User: How does this starting minibinder sit on its target, a bacterial protein of the PF04343 family?

Target: MTTFHAVNIRDDLKEGPAQGYRVLVDRMWPRGVKKDDAALDERRTDLAPSADLRTWWNHDPERFDEFAGRYEAELDESGTAKKFLAECAERDEVILLFGAGDREVNHAVVLERILNDLAG

Starting binder: DEEADLAEERRFFLEVVASYRKFVLGLPPDAPPQPISVEAFSAFFEQIFPDGDLELYVEFLREWNQ

Folding the sequences together gives this model.
């Protein structure tokens, strides 16, 4: 059974690499991170929220619950989360790396929940 | 492969431009292209994608404006 963990990439660089299959899930490359330092196994920009959804959300914490619901709907309509889960079937631990400064209010935390629920 | 990666980055840039035109400029999808302020676009991009490296997309915008 695959377990997914959202980990801030800057924390990961500072504290040493989290063990597992390491996937960057940001649409944009994180500012100030060297590719060679990141030790990524994969980058999945197709798992990130749409530009329209991000524009609407505007990183407003009061909208985070609604953001999460709309993001889940995007992933469901595209089938991308289910496809990614299937590709990870032989992995025990998958590390979802993200660059956002807010460790609690970001898309990767939502993606972590979605993927673990699908796996469950 | 770099060519596939760059093509995908251009596609994403166009998606962000479309979002900017729609939500910031209030333009319909069929409005003709028009130059976009690098400063205003950069601020918008920083707002919706904080902590991301936007340098490539600023370069794409300069090409777009020509």
């Amino acid at each position: 059974m695959t377990t997914f963990h959202a980990v801030n990439i800057r924390d990961d660089l500072k504290e040493g690499p989290a063990q597992g299959y390491r996937v960057l899930v940001d649409r944009m490359w994180p500012r100030g991170v060297k590719k060679d330092d990141a030790a990524l196994d994969e980058r999945r920009t197709d798992l990130a929220p749409s530009a329209d959804l991000r524009t609407w959300w505007n990183h407003d914490p009061e909208r985070f619950d609604e953001f999460a619901g709309r993001y889940e709907a995007e992933l469901d309509e595209s089938g991308t989360a289910k496809k990614f889960l299937a590709e990870c079937a032989e992995r025990d631990e998958v590390i979802l790396l993200f660059g956002a400064g807010d460790r609690e209010v970001n898309h990767a935390v939502v993606l972590e929940r979605i993927l673990n629920d699908l796996a469950g | 492969d770099e060519e596939a990666d760059l093509a995908e980055e251009r596609r994403f840039f166009l998606e962000v431009v479309a979002s900017y035109r729609k939500f910031v400029l209030g333009l319909p999808p069929d409005a003709p292209p028009q130059p976009i302020s690098v400063e205003a676009f950069s601020a918008f991009f920083e707002q919706i994608f904080p902590d991301g490296d936007l340098e490539l997309y600023v370069e794409f915008l300069r090409e777009w404006n020509q």

Advisor: Every structure here, and every gain, loss or tie, is computed rather than measured. The binder's first helix runs along the target's Arg27, Ala51, Asp52 and Thr55. Its second helix and the following loop reach the target's Arg31, Arg54, Asn58 and His59. Binder residues Phe12, Phe45, Phe49 and Tyr57 gather around the target's Met28.

User: True or false: D5E strengthens binding to the target.

Advisor: False; predicted binding is essentially unchanged. Asp5, in the binder's first helix, has no steady target contact, and the longer glutamate only grazes the target's Lys35. The starting design remains the current lead.

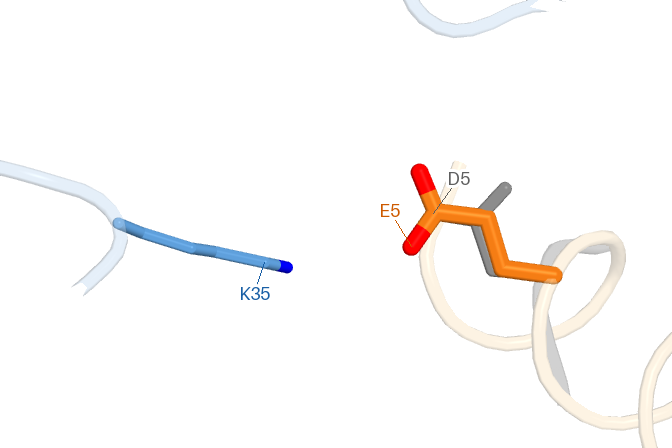
D5E near the target's Lys35, with the old side chain in gray, the new one in orange and target residues in blue. Only one of the repeated predictions is pictured each time, with dashes for its possible hydrogen bonds; the description keeps to bonds found in a majority of the models.

User: Does combining D5E, Q47R and Y57F weaken the interaction?

Advisor: No, the modelled interaction tightens, and this candidate becomes the current lead. In the second helix, Arg47 hydrogen-bonds to and rests against the target's Asn58, as glutamine does. In the third, Phe57 keeps tyrosine's contact with the target's Met28, and losing the hydroxyl may suit that greasy neighbor. Glu5 still only grazes the target's Lys35, while binder Phe12 gains contact with the target's Ala51. D5E is neutral alone, which points toward the other two mutations without separating them.

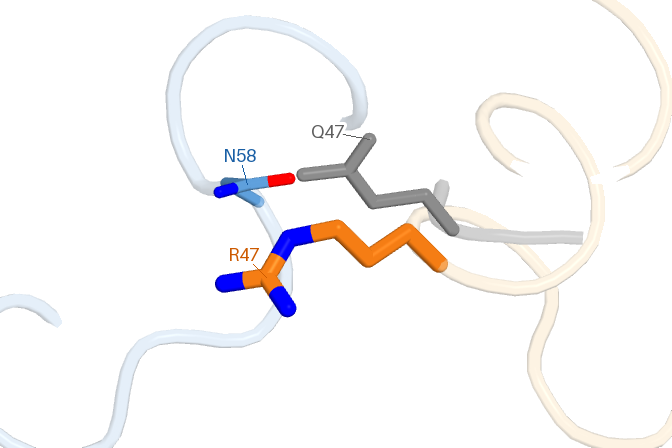
Q47R beside the target's Asn58.

User: Should I prioritize the reversal, E5D, when choosing which binders to make?

Advisor: Yes, predicted binding rises, and the reversal is carried forward. Asp5 now forms a salt bridge with the target's Lys35. Binder Glu15 also trades its contacts with the target's Ala51 for a salt bridge to Arg27. These charge pairs may explain the gain, though Asp5 has no such bridge in the starting design.

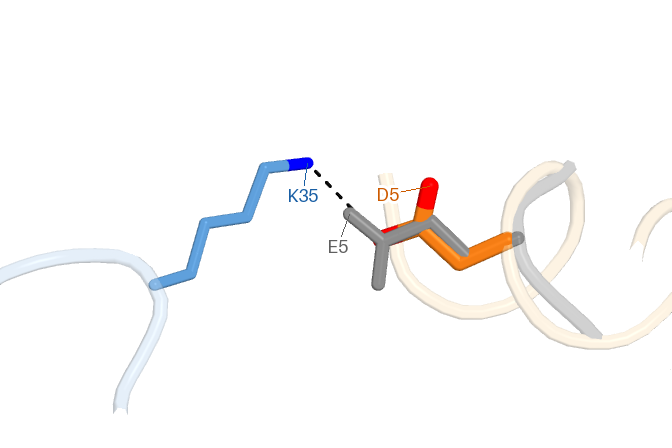
E5D and the target's Lys35, with the old binder laid onto the new pose.

User: Any binding benefit from F57H?

Advisor: None; it is a predicted liability. Histidine still lies against the target's Met28, but a smaller, more polar ring is probably a poorer partner for methionine. Phe57 stays.

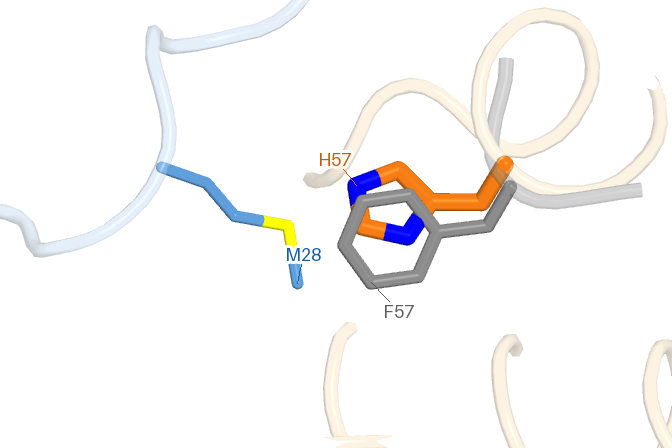
F57H next to the target's Met28.

User: Does R11S weaken or strengthen the binder's grip?

Advisor: Neither; the computed grip is about the same. Arg11, in the first helix, hardly meets the target's Arg27, whereas serine hydrogen-bonds to it. The new bond brings no clear advantage, so the current lead keeps arginine.

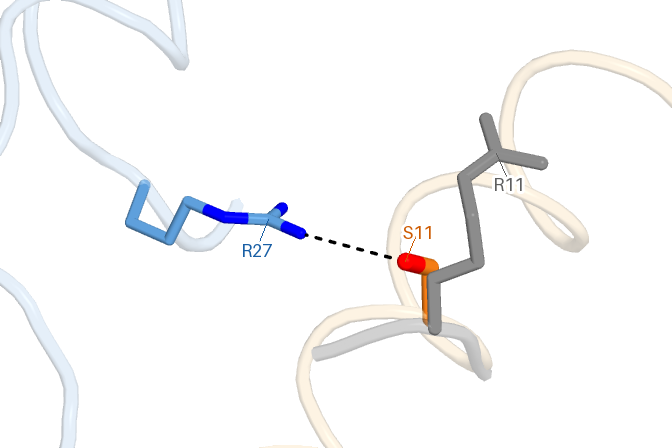
R11S near the target's Arg27.

User: True or false: F12W strengthens binding.

Advisor: False; predicted binding gets much weaker. Tryptophan touches the same target residues as the first helix's Phe12: Arg27, Met28 and Ala51. However, binder Pro50 loses the target's His59, suggesting that the larger ring shifts how the binder sits. The mutation is dropped.

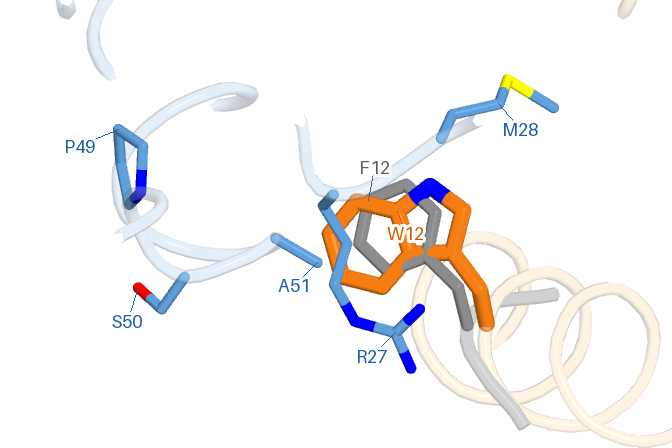
F12W among the target's Arg27, Met28, Pro49, Ser50 and Ala51.

User: Does F23N weaken the interaction?

Advisor: Yes, the modelled interaction weakens. Phe23, late in the first helix, covers the target's Asp52 and Thr55. Asparagine keeps the Thr55 contact and hydrogen-bonds to Asp52, which apparently cannot replace the ring's packing. Binder Ile48 and Pro50 also lose packing against the target's Arg54 and His59, respectively. Phe23 is retained.

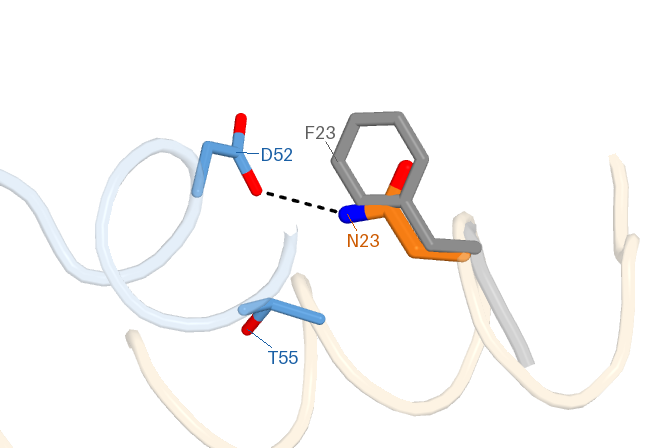
F23N beside the target's Asp52 and Thr55.

User: Should I prioritize L54Q?

Advisor: There is no particular reason to, as predicted binding barely moves. Leucine and glutamine at this third-helix position both just brush the target's Arg31. Elsewhere, binder Glu9 and Glu46 gain salt bridges while Asp5 loses its own, changes that may offset each other. The current lead stands.

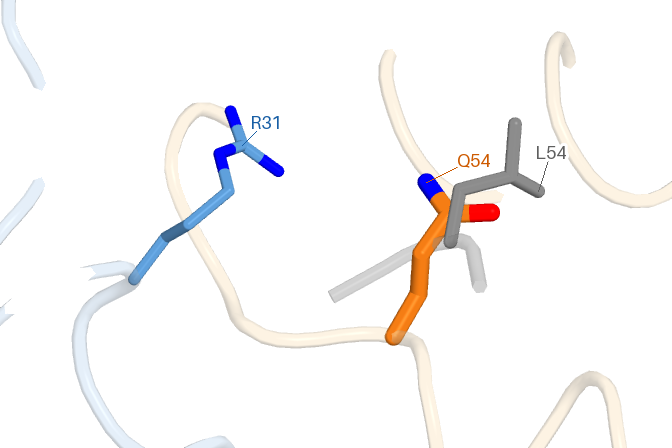
L54Q near the target's Arg31.

User: Any binding benefit from V16Q?

Advisor: None; the predicted cost is large. Val16, in the first helix, scarcely reaches the target's Ala51, while glutamine presses against it. A longer, polar side chain may crowd this spot or bury an unpaired amide. Binder Glu9 also loses its hydrogen bond to the backbone of the target's Trp29. Valine stays.

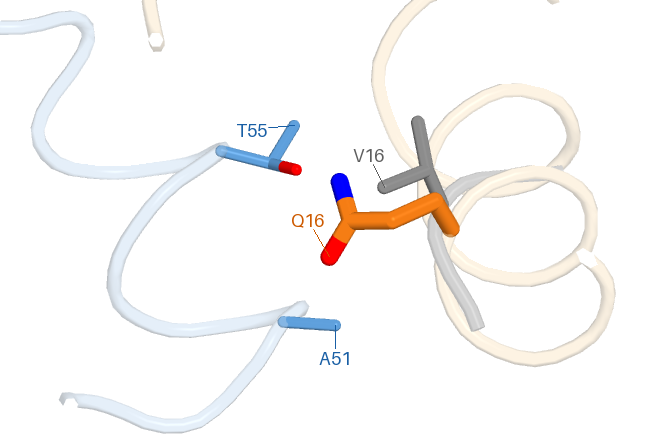
V16Q with the target's Ala51 and Thr55.

User: Does D53N weaken or strengthen the grip?

Advisor: It strengthens the computed grip, making this candidate the current lead. Both side chains, in the loop after the second helix, only skim the target's Met28 and Arg31, so direct contacts do not explain the gain. Removing the charge may help the loop settle. Elsewhere, binder Glu9 gains packing against the target's Trp29, and binder Arg47 hydrogen-bonds to the backbone of the target's Asn58.

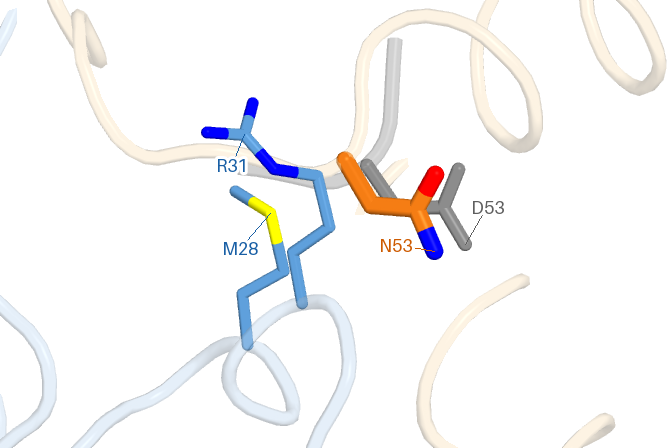
D53N near the target's Met28 and Arg31.

User: True or false: F49Y strengthens binding.

Advisor: False; predicted binding falls sharply. Phe49, in that same loop, nestles against the target's Met28 and Arg54. Tyrosine does too, but its hydroxyl may lack room or a bonding partner. Binder Phe12 and Pro50 lose contact with the target's Ala51 and His59, respectively. The current lead is unchanged.

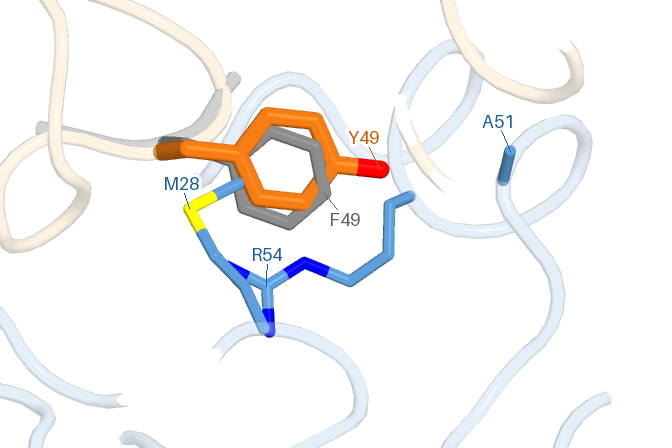
F49Y among the target's Met28, Ala51 and Arg54.

User: Does F49G weaken the interaction?

Advisor: Yes, the modelled interaction is far weaker. Glycine gives up the packing against the target's Arg54 and hardly reaches Met28, probably leaving a gap and a floppier loop. Taken with the tyrosine result, this suggests a space closely matched to phenylalanine, which stays.

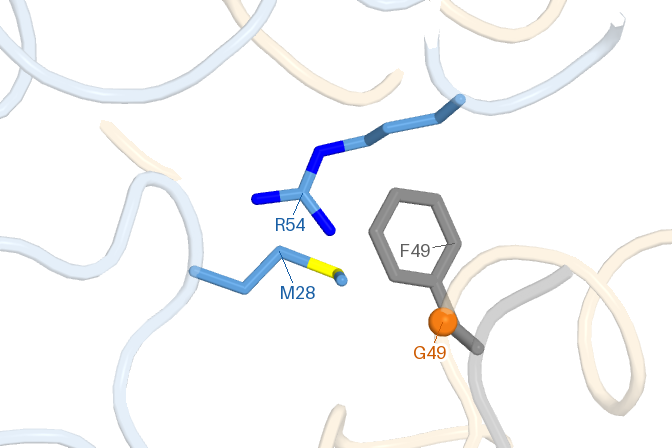
F49G with the target's Met28 and Arg54.

User: Should I prioritize F12Y?

Advisor: No, predicted binding drops steeply. Tyrosine preserves the contacts with the target's Arg27, Met28 and Ala51, while binder Glu8 loses packing against the target's Thr45. Like tryptophan, it adds bulk and a polar group, so this site seems to accommodate a plain phenyl ring best. Phe12 stays.

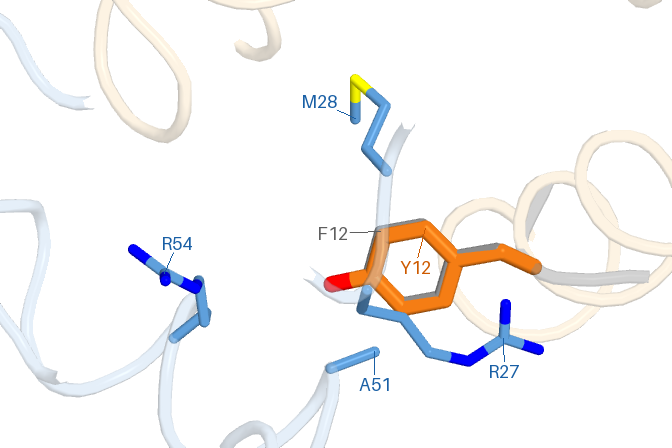
F12Y among the target's Arg27, Met28, Ala51 and Arg54.

User: Any binding benefit from P50I?

Advisor: None; it is a major predicted liability. The binder's Pro50 leans on the target's His59, whereas isoleucine finds no lasting contact. Proline also restricts the backbone, so it may hold the loop in shape for neighboring Phe49. It is kept.

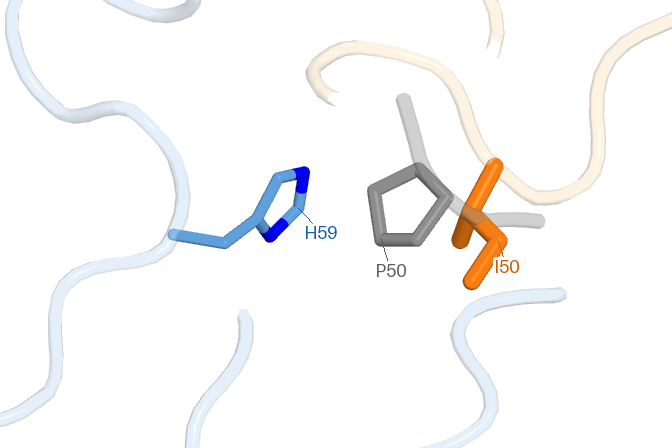
P50I near the target's His59.

User: Do E15G, V16I and K22L together weaken or strengthen the grip?

Advisor: They greatly weaken the computed grip, and the candidate is set aside. Its position on the target is too uncertain to describe new contacts. In the current lead, Glu15 and Lys22 form salt bridges with the target's Arg27 and Asp52, respectively, and Val16 lies near its Ala51. Removing both charges and putting glycine in the first helix could each hurt, but no single mutation can be blamed.

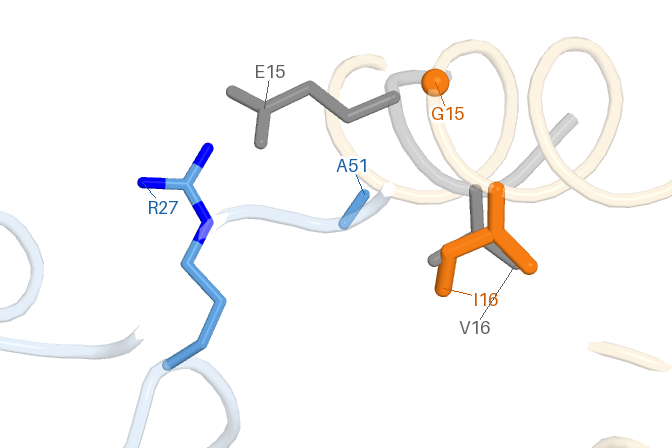
E15G and V16I with the target's Arg27 and Ala51.

User: True or false: E9R strengthens binding.

Advisor: False; predicted binding is about level. Glu9, in the first helix, touches the target's Met28 and Trp29, hydrogen-bonds to Trp29's backbone and pairs with Arg43. Arginine keeps none of this. New contacts, from binder Glu15 to the target's Ala51 and binder Leu56 to the target's Met28, may compensate. The current lead keeps glutamate.

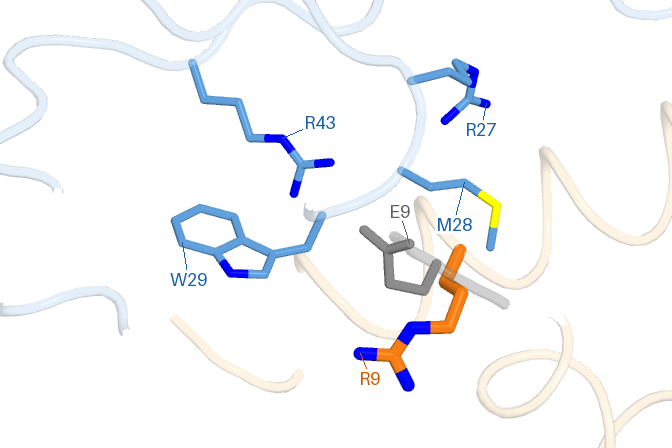
E9R with the target's Arg27, Met28, Trp29 and Arg43.

User: Does F23W weaken the interaction?

Advisor: Yes, the modelled interaction weakens greatly. Tryptophan keeps the packing against the target's Asp52 and Thr55, adds a hydrogen bond to Asp52 and reaches Trp56. Yet binder Ser19 loses its bond to the target's Asp52, and binder Glu8 and Glu9 lose packing, suggesting that the bulky ring displaces the first helix. Phe23 stays.

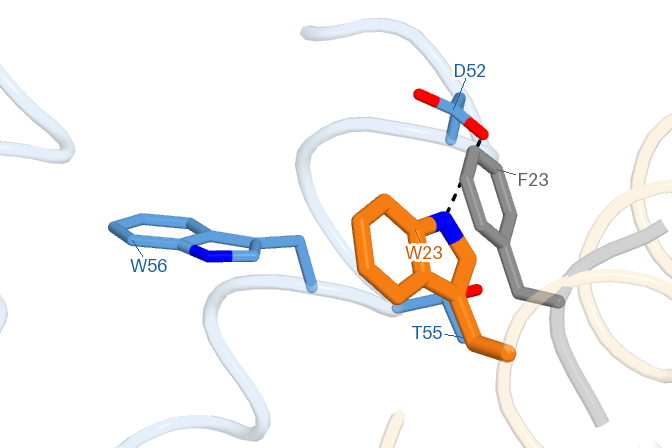
F23W beside the target's Asp52, Thr55 and Trp56.

User: Which design is best overall, and what does this target want?

Advisor: The best carries Q47R, D53N and Y57F, with position 5 back at aspartate. It is predicted to bind far better than the start, with a confidently modelled interface.

Final binder: DEEADLAEERRFFLEVVASYRKFVLGLPPDAPPQPISVEAFSAFFERIFPDGNLELFVEFLREWNQ

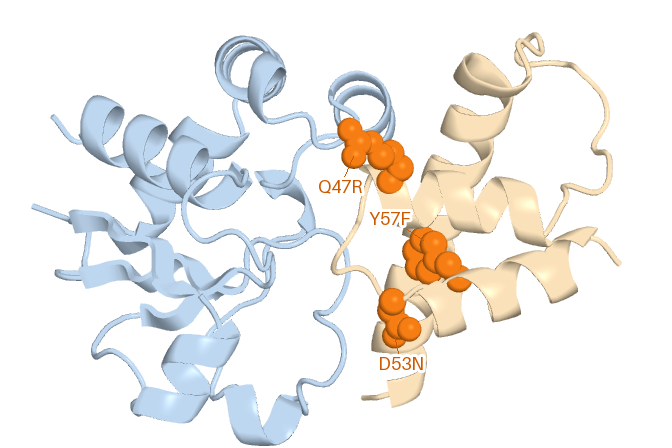
The whole final complex, with the target pale blue, the binder pale orange and side chains that differ from the start as orange spheres.

The predictions favor a cluster of phenylalanines around the target's Met28, at binder positions 12, 49 and 57, alongside the untested Phe45. They also favor phenylalanine at 23 over the target's Asp52 and Thr55, compact valine at 16, proline at 50 against the target's His59, and asparagine over aspartate at 53.

Around that core, the best design pairs its Asp5 with the target's Lys35, its Glu8 and Glu15 with the target's Arg27, and its Lys22 with the target's Asp52. Its Arg47 meets the target's Asn58, though that mutation's individual contribution is unknown. Binder positions 9, 11 and 54 tolerate the substitutions tried.

The predictions argue against larger or hydroxyl-bearing rings at 12 and 49, against removing the ring at 49, and against histidine at 57 or glutamine at 16. At 23, both a smaller and a larger side chain fare worse despite a new hydrogen bond, so a close fit appears to matter more than added contacts.